# Side-chain swaps in an antibody Fv designed against aspartate racemase

The target was aspartate racemase from Liquorilactobacillus vini, an enzyme that interconverts L- and D-aspartate. Its sequence here may represent a single domain.

Target: MKKLGLIGGMGPVSTIDYYQKLVVGFQQDHPQSCPPIVIDSLDVFELLKLEEQNDQAKLFRQLETSIENLTAAGAEYAALTANTPHMIFEELQAASPIPLVSILDPVGEAIKDHQQKKWHF

Starting Fv: VH: QVQLQQSGAEVKKPGESLKISCKGSGYTSTAYNIGWVRQMPGKGLEWMGIISLRILAPRYSPSFQGQVTISADKSISTAYMQWSSLKASDTAMYYCARRDTENDDEGGIFEKIITIIWGQGTMVTVSS VL: DIQMTQSPSTLSASVGDRVTITCRASQSISNQLAWYQQKPGKAPKLLIYQATNLQSGVPSRFSGSESGTEFTLTISSLQPDDFATYYCQQRLRYPHTFGQGTKLEIK

The predicted pose of the binder on its target:
């Protein structure tokens, strides 16, 4: 079972919602079990400040660092929230040591590739 | 075929400026990063920095911060390293490198083969 | 910065020998370690990525292992082509630091 890293805190309430959906969806196919998840909760106010300043370089570094932290914690792939710009996502994928997925994709798409659709939410 | 072609050897005097290049070819995506590595004569490999060609966001090793400038021109898939004033201690071989990944067509993004593509190196000699 | 401590600095061996080269990271790097071979005047060549994965075209006598923050490169039976300098590199966090290298020489 691959450990998921979740880049969260953007905002915190939506991060909690995603976590709940992941656990509930996993348990439908895996009774009495929980998925392995690590969450890196970022400061949304810092990210909003960087977006207001149009500072793509610093925003990219914040997300790069989050992926590094998740990878160091044992994540084997990482998920980003729907609000990540497409260009930033592509550049992060190119730089990331682990595969990245977008949470806004229908839950099934990212899971279809994970060990031949082990996850069904 | 993915390749990195570096500019030719340079012989310079202390105090002169220099800009060397690393041009990528053989791929269709511009979403990639070029790293730079120094090797002083008879010494080991030193990671200098990296740049994203689309974001143009350089990251430097602390040892090289402020000592060189890493830049890029996305339109020609080229990264650069630049000195405003060379020193004799800048005499070294300079490599560029990028990570490349190859997806298994049946396996998707989770079953990928990783390689590191290296340029041939640019020898920079700085002497009086 | 993550320091990579590589040992030994020089290793003398004969064709047919089994050799082991070790790198220790100053903190966790997960499996984000690469091994390179470099011959004089040439760019480094990737042997092992993600600590244990053999790069395409690299002979099966090369292998990598990890235990915590300690990583090893093993050559099971040395061939004449294997006399070179070997480097580890952590690729988890910038700067992607290298070990200082191990020169493998003919005894």
């Amino acid at each position: 079972m691959k450990k998921l890293g979740l880049i969260g805190g953007m905002g915190p309430v939506s991060t909690i919602d995603y976590y709940q959906k992941l656990v509930v969806g996993f348990q439908q196919d895996h009774p009495q079990s929980c998925p392995p998840i690590v969450i890196d909760s970022l400061d949304v106010f810092e990210l909003l400040k960087l977006e207001e300043q149009n500072d793509q370089a610093k925003l990219f570094r914040q997300l790069e660092t989050s992926i590094e932290n998740l990878t160091a914690a044992g994540a084997e792939y990482a998920a980003l929230t729907a609000n990540t710009p497409h260009m930033i996502f592509e550049e992060l994928q190119a730089a990331s040591p682990i595969p990245l997925v977008s949470i806004l994709d229908p839950v099934g798409e990212a899971i279809k590739d994970h060990q031949q659709k082990k996850w069904h939410f | 075929q993915v390749q990195l072609q570096q500019s030719g050897a340079e012989v310079k005097k202390p105090g002169e400026s220099l800009k060397i290049s690393c041009k990528g070819s053989g791929y269709t995506s511009t979403a990639y990063n070029i790293g730079w590595v120094r090797q002083m004569p008879g010494k080991g490999l030193e990671w200098m920095g990296i740049i994203s060609l689309r974001i143009l966001a350089p990251r430097y090793s602390p040892s090289f911060q402020g000592q060189v400038t890493i830049s890029a021109d996305k339109s020609i898939s080229t990264a650069y390293m630049q000195w405003s004033s060379l020193k004799a201690s800048d005499t070294a071989m300079y490599y560029c490198a990028r990570r490349d990944t190859e997806n298994d067509d049946e396996g998707g993004i989770f079953e990928k083969i990783i390689t590191i593509i290296w340029g041939q190196g640019t020898m920079v000699t700085v002497s009086s | 910065d993550i320091q990579m401590t590589q040992s030994p600095s020089t290793l003398s061996a004969s064709v047919g020998d089994r050799v082991t080269i070790t790198c220790r990271a100053s903190q966790s790097i997960s499996n984000q370690l690469a091994w390179y071979q470099q011959k004089p005047g040439k760019a480094p060549k990737l042997l092992i990525y993600q600590a244990t994965n053999l790069q395409s075209g690299v002979p099966s006598r090369f292998s990598g292992s990890e235990s915590g923050t300690e990583f090893t490169l093993t050559i099971s039976s040395l061939q004449p082509d294997d006399f070179a300098t070997y480097y580890c590199q952590q690729r988890l966090r910038y700067p992607h630091t290298f070990g200082q290298g191990t020169k493998l020489e003919i005894k």

The site was largely helical, running from Gln56 to Ala72 and from Glu90 into the loop around Pro97, and it mixed glutamates with nonpolar surface. Binder residues carry the prefix H: (heavy chain) or L: (light chain) and are numbered sequentially along each chain; unprefixed residues belong to the target.

Nothing was assayed, and all structures and effects on binding were model predictions. At each step a script applied swaps to the working design, the best one found up to that point.

## H:Ala57→Asp + H:Arg59→Tyr + H:Arg99→Leu + L:Tyr94→Trp

These swaps were a predicted regression from the starting design, which was kept. Glu64 lost both its salt bridge with H:Arg59 and its hydrogen bond with L:Tyr94, as the new aromatic rings met Arg61 instead. H:Leu99 could not reproduce the arginine's hydrogen bonds to the backbone of Ala94 and Ser96, while H:Asp57 stayed against Ala57. The combined loss of polar contacts was a plausible cause.

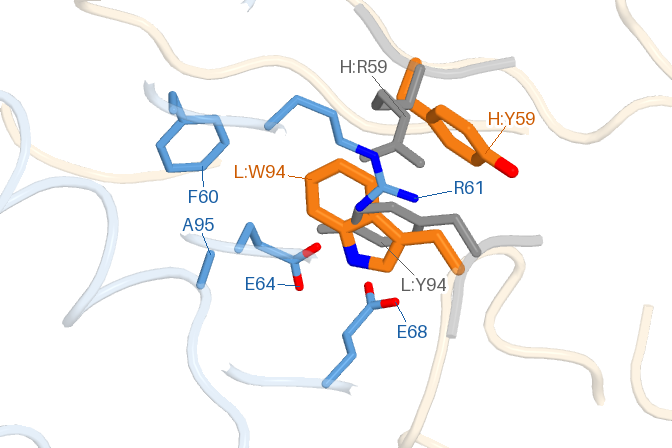
L:Tyr94→Trp and H:Arg59→Tyr near Arg61, Glu64 and Glu68, with old side chains gray, new ones orange and target residues blue. Dashes in these pictures mark polar contacts in a single prediction; the text follows the consensus of the predictions, so the two can differ.

## H:Asp100→Arg + L:Tyr94→His

This pair gave stronger predicted binding and became the working design. The contacts did not readily explain why: H:100 had no lasting target contact as either residue, and L:His94 gave up the tyrosine's hydrogen bond, only grazing Arg61, Glu64 and Glu68. Elsewhere, H:Ser52 reached Phe60 and H:Ile55 reached Ile88. A more positive net charge may have suited the glutamate-rich site.

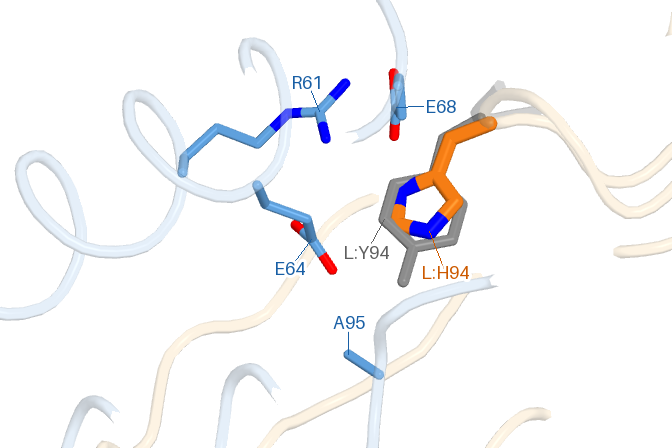
L:Tyr94→His among Arg61, Glu64 and Glu68.

## H:Arg59→Lys + L:Arg93→Pro

In the model, these swaps appeared to leave the binder far worse at binding, and they were discarded. H:Arg59 had lain against Phe60 and Arg61 while pairing with Glu64; L:Arg93 had rested on Glu68 and hydrogen-bonded to Asn69. The variant could not be placed reliably on the target. Lysine keeps the charge but lacks the broad guanidinium group, and proline constrains the backbone, so either might have been responsible.

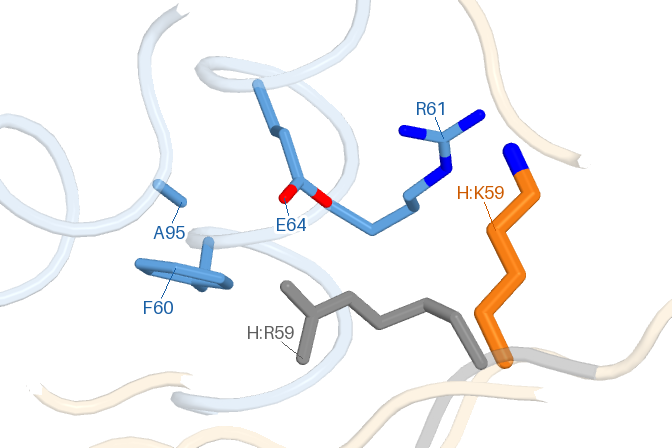
H:Arg59→Lys near Phe60, Arg61 and Glu64, with the variant superimposed on the earlier pose.

## H:Arg54→Tyr + H:Arg99→His + H:Phe110→Trp + L:Arg93→Ser

This combination was likely to be highly detrimental to binding and was not retained. The binder shifted on the target. H:Tyr54 lay against Met87, Ile88 and Glu91, without the arginine's salt bridges to Glu90 and Glu91. H:His99 bonded to the backbone of Ala94 but no longer Gln93 or Ser96, L:Ser93 lost Asn69, and H:Trp110 exchanged Tyr77 and Pro99 for Asp113. Removing several arginines together from an acidic site may have been too costly.

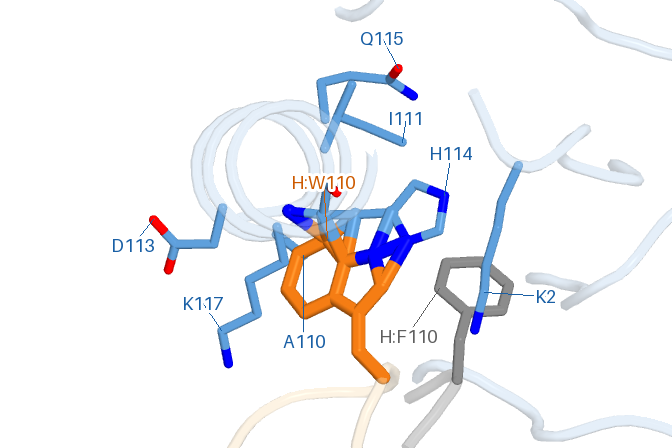
H:Phe110→Trp near Lys2, Asp113 and His114, with the previous binder superimposed on the new pose.

## H:Ala31→Ser + H:Arg54→Tyr + H:Ile109→Glu + H:Phe110→Val

Predicted binding was greatly weakened, and the working design stood. H:Tyr54 again lacked the salt bridges, and H:Ser31 only brushed Glu90 and Glu91, where alanine had sat closely. In CDR-H3, H:Ile109 and H:Phe110 had both covered Tyr77 and Pro99; the glutamate made no lasting contact, and the valine formed a backbone hydrogen bond to Trp119. Charge pairing and nonpolar cover thus disappeared together, and their effects could not be separated.

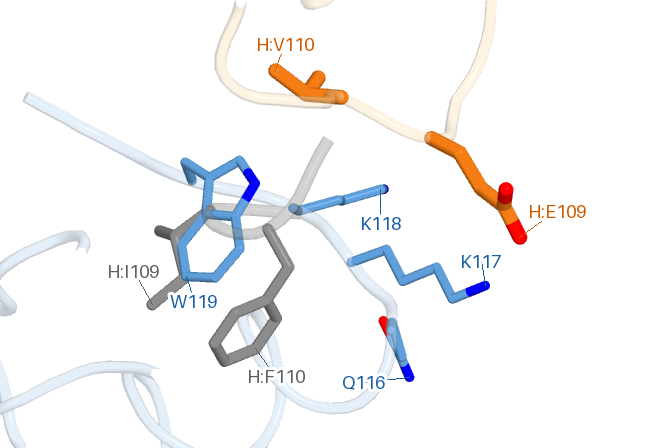
H:Phe110→Val and H:Ile109→Glu near Lys117, Lys118 and Trp119, with the previous binder superimposed on the new pose.

## H:Asn33→Arg + L:Gln32→Phe

This pair was a large predicted regression and was dropped. No dependable pose emerged. H:Asn33 had sat at the margin of Phe60, Glu91, Ala94 and Ala95, where arginine may not have fitted. L:Gln32 had lain against Thr71 and Pro97 and hydrogen-bonded to the Pro97 backbone, a bond that a phenyl ring cannot supply.

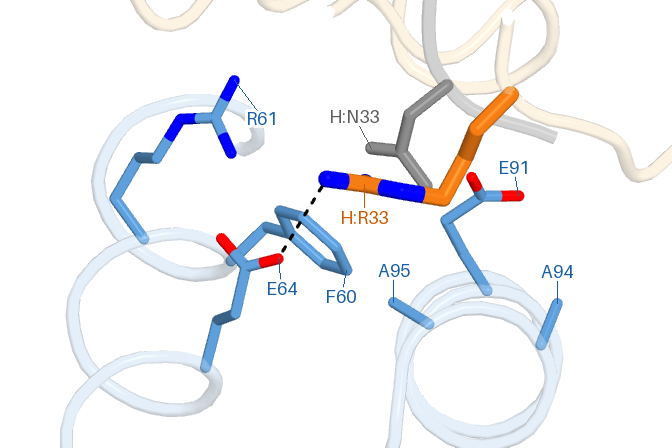
H:Asn33→Arg near Phe60, Glu91, Ala94 and Ala95.

## H:Pro58→Ile + L:Ser30→Arg

Against the working design, this variant was predicted to bind more strongly, and both swaps were carried forward. L:Ser30 had only skimmed Thr71, whereas the longer arginine settled against Ala72. H:Ile58 lightly met Arg61, and the adjacent H:Arg59 left Phe60 and gained a hydrogen bond to Thr65. Replacing the proline may have let CDR-H2 adjust, although neither swap was tested alone.

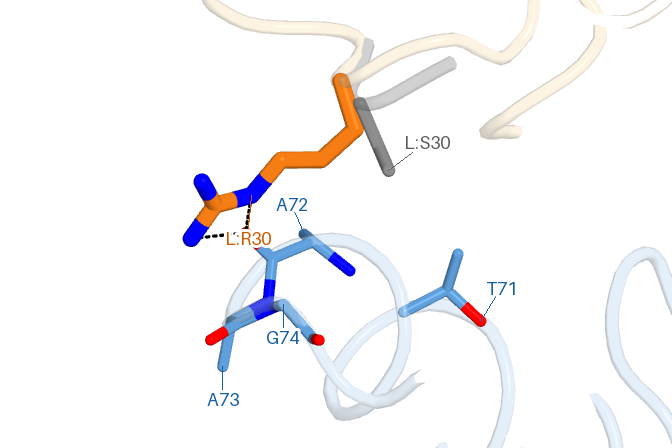
L:Ser30→Arg beside Thr71, Ala72 and Gly74.

## H:Ser52→Thr + H:Ala57→Val + H:Asn103→Phe + H:Phe110→Val

These swaps appeared, in the model, to worsen binding and were set aside. H:Thr52 kept Phe60 but lost the serine's hydrogen bond to Glu91. H:Val57 added Arg61, H:Phe103 reached Gln93 and Pro99, and H:Val110 moved from Lys2 and Tyr77 to Phe121. Meanwhile H:Ile55 withdrew from Gln56, Ala57 and Ile88, so the new contacts may have come at the expense of the fit of CDR-H2.

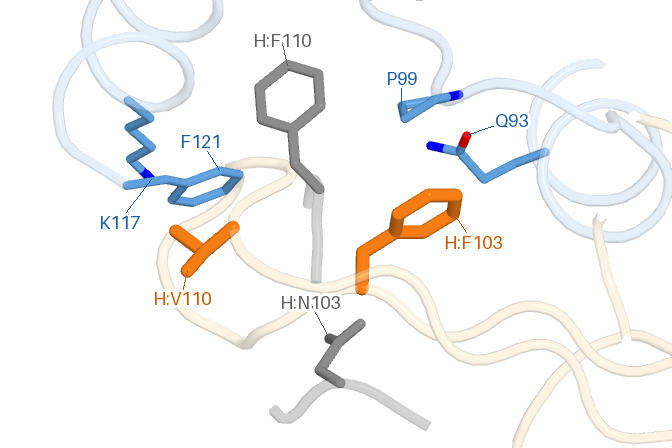
H:Phe110→Val and H:Asn103→Phe near Gln93, Pro99 and Phe121, with the previous binder superimposed on the new pose.

## H:Arg99→Ser + L:Leu92→His

This pair was likely to harm binding severely and was not adopted. The model found no convincing placement. H:Arg99 had hydrogen-bonded to the backbone of Gln93, Ala94 and Ser96, where a helix ends and leaves carbonyls exposed; serine was probably too short to reach them. Histidine also put a polar ring where L:Leu92 had covered Thr71 and Ala72.

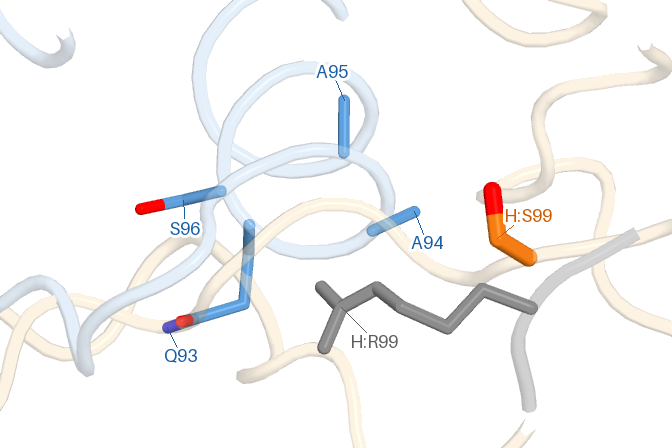
H:Arg99→Ser near Gln93, Ala94 and Ser96, with the variant superimposed on the earlier pose.

## H:Tyr32→Gly + H:Ser52→Thr + H:Thr101→Asn + H:Lys112→Leu

Predicted binding improved, and this variant became the working design. H:Asn101 hydrogen-bonded to the backbone of Gln93 and Ser96, which threonine had not done. H:Leu112 lay along Pro97, Ile98 and Pro99, a nonpolar stretch well suited to leucine, whereas lysine had merely grazed Gln93. H:Asp105 also gained a salt bridge with Lys118. H:Gly32 remained peripheral and H:Thr52 again lacked the bond to Glu91, so CDR-H3 was the likeliest source of the gain.

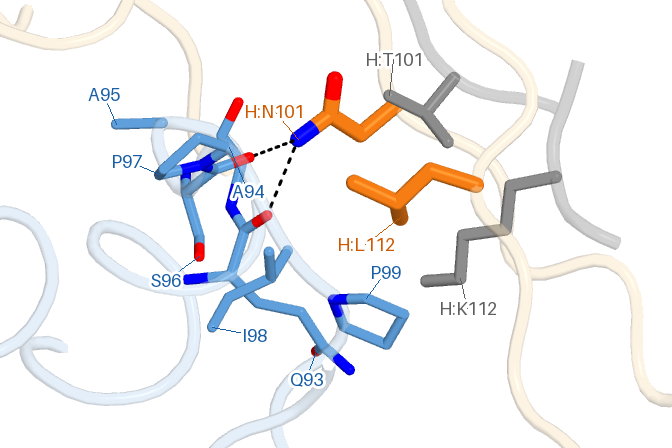
H:Lys112→Leu and H:Thr101→Asn along the segment from Gln93 to Pro99.

## H:Ala57→Val + H:Ile109→Glu

These swaps brought essentially no predicted change, and the working design was kept. Valine added Arg61 to the alanine's contacts with Ala57 and Phe60. H:Ile109 by then only brushed Lys2, so little was at stake when glutamate lost touch with the target. The H:Arg59–Thr65 hydrogen bond and the H:Asp105–Lys118 salt bridge both lapsed, suggesting that neither was essential.

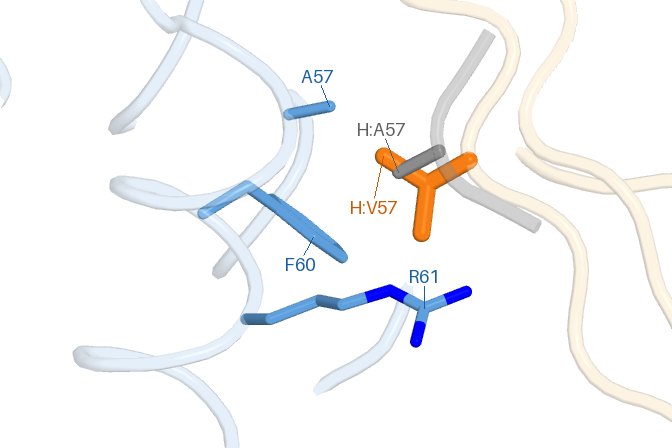
H:Ala57→Val beside the target's Ala57, Phe60 and Arg61.

## H:Arg54→Tyr + H:Phe110→Val

Predicted binding was about equivalent, so the pair was not taken up. H:Tyr54 lost the salt bridges but stayed against Met87 and Glu91, and Glu91 gained hydrogen bonds from H:Thr52 and the backbone at H:53 and H:54. H:Val110 kept Pro99 while releasing Val101, Lys118 and Trp119. Both swaps had belonged to a much poorer variant earlier; here, the new bonds or the remodelled CDR-H3 may have compensated.

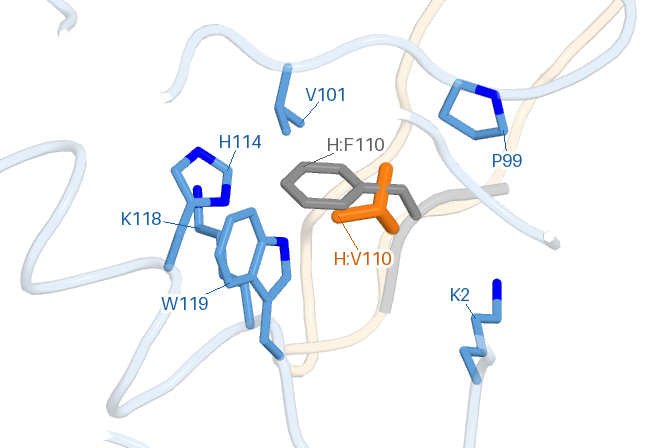
H:Phe110→Val near Pro99, Val101, Lys118 and Trp119.

## H:Ala57→Leu + H:Arg59→Ser

In the model, this pair appeared to leave the binder worse off, and it was discarded. H:Leu57 touched the same residues as the tolerated valine had. H:Ser59, however, lost the arginine's contacts with Arg61, Glu64 and Thr65. Losing the Glu64 salt bridge was the more probable cause, although leucine's bulk may have contributed, since H:Thr52 also left Phe60.

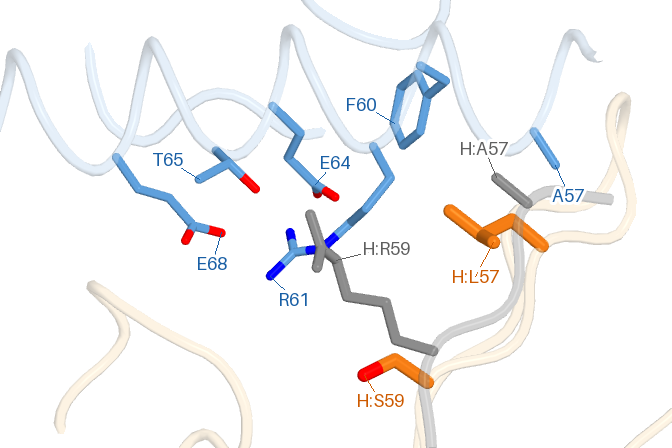
H:Ala57→Leu and H:Arg59→Ser near Phe60, Arg61, Glu64 and Thr65.

## L:Arg30→Thr + L:Leu92→Tyr

These swaps were likely to be strongly detrimental to binding and were rejected. L:Thr30 gave up Ala72 and only skimmed Thr71, while L:Tyr92 kept Ala72 but lost Thr71. Across the interface, H:Arg54 lost its salt bridge with Glu91. A poorer fit over these small target residues may have disturbed the seating of the whole Fv.

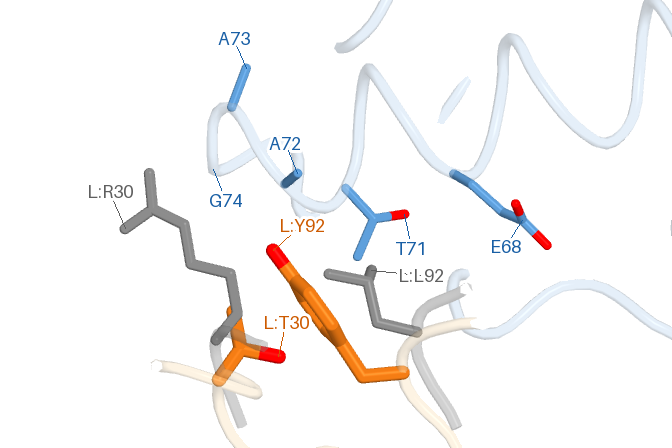
L:Leu92→Tyr and L:Arg30→Thr near Glu68, Thr71 and Ala72.

## H:Phe110→Gln + L:Arg30→Lys

Predicted binding was roughly unchanged, and the working design remained. L:Lys30 rested on Ala72 as arginine had, consistent with a preference for a long, basic side chain. H:Gln110 retained only a glancing contact with Pro99, and the salt bridges from H:Asp105 to Lys118 and H:Glu111 to Lys2 disappeared. This edge of the interface seemed to contribute little.

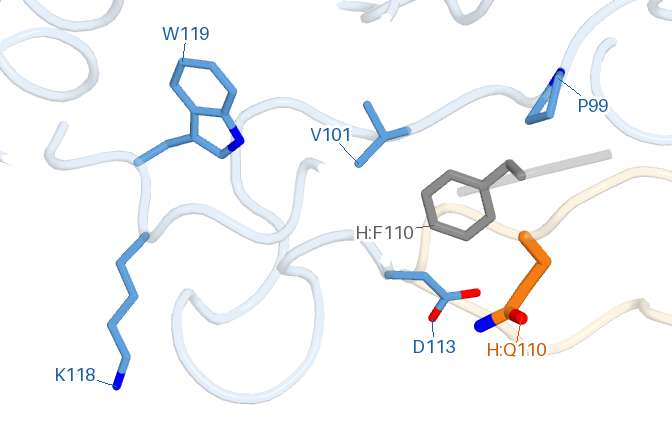
H:Phe110→Gln near Pro99, Val101, Lys118 and Trp119.

## H:Ile55→Phe + H:Arg99→Leu

This pair represented no appreciable predicted change and was not carried forward. H:Phe55 kept Phe60, Met87, Ile88 and Glu91 and extended to Gln56 and Ala57. H:Leu99 lost the arginine's remaining backbone bond, to Ser96. The larger ring may have offset that loss, or H:Asn101, which bonded to the same segment, may have made the arginine less necessary.

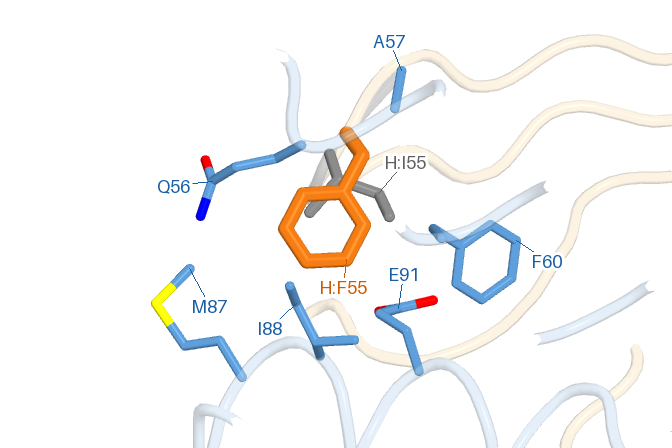
H:Ile55→Phe among Gln56, Phe60, Met87, Ile88 and Glu91.

## The resulting design and what the target favored

The best design combined H:Asp100→Arg + L:Tyr94→His, H:Pro58→Ile + L:Ser30→Arg, and H:Tyr32→Gly + H:Ser52→Thr + H:Thr101→Asn + H:Lys112→Leu. It was predicted to bind far better than the starting Fv, with a confidently modelled interface.

Final Fv: VH: QVQLQQSGAEVKKPGESLKISCKGSGYTSTAGNIGWVRQMPGKGLEWMGIITLRILAIRYSPSFQGQVTISADKSISTAYMQWSSLKASDTAMYYCARRRNENDDEGGIFELIITIIWGQGTMVTVSS VL: DIQMTQSPSTLSASVGDRVTITCRASQSIRNQLAWYQQKPGKAPKLLIYQATNLQSGVPSRFSGSESGTEFTLTISSLQPDDFATYYCQQRLRHPHTFGQGTKLEIK

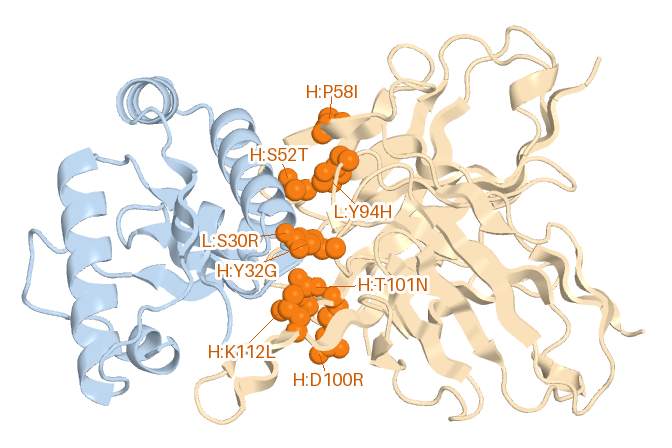
The final complex, with the target pale blue, the binder pale orange and side chains that differ from the start shown as orange spheres.

Because swaps always came in groups, preferences at single positions remained inferences. The predictions favored nonpolar side chains over three patches: isoleucine or phenylalanine at H:55 against Phe60, Met87 and Ile88; leucine at H:112 along Pro97 to Pro99; and leucine at L:92 over Thr71 and Ala72, beside arginine or lysine at L:30. Among polar contacts, they favored arginine at H:59 opposite Glu64 and hydrogen-bond donors at H:99 or H:101 for the backbone from Gln93 to Ser96. H:Arg54 suited Glu90 and Glu91, though tyrosine was tolerated in one setting, and H:110 accepted smaller residues once CDR-H3 had been remodelled.

The predictions disfavored every variant that replaced H:Arg59, L:Leu92 or L:Arg93, as well as the one that put arginine at H:33 and phenylalanine at L:32. Added bulk at H:57 brought no evident benefit.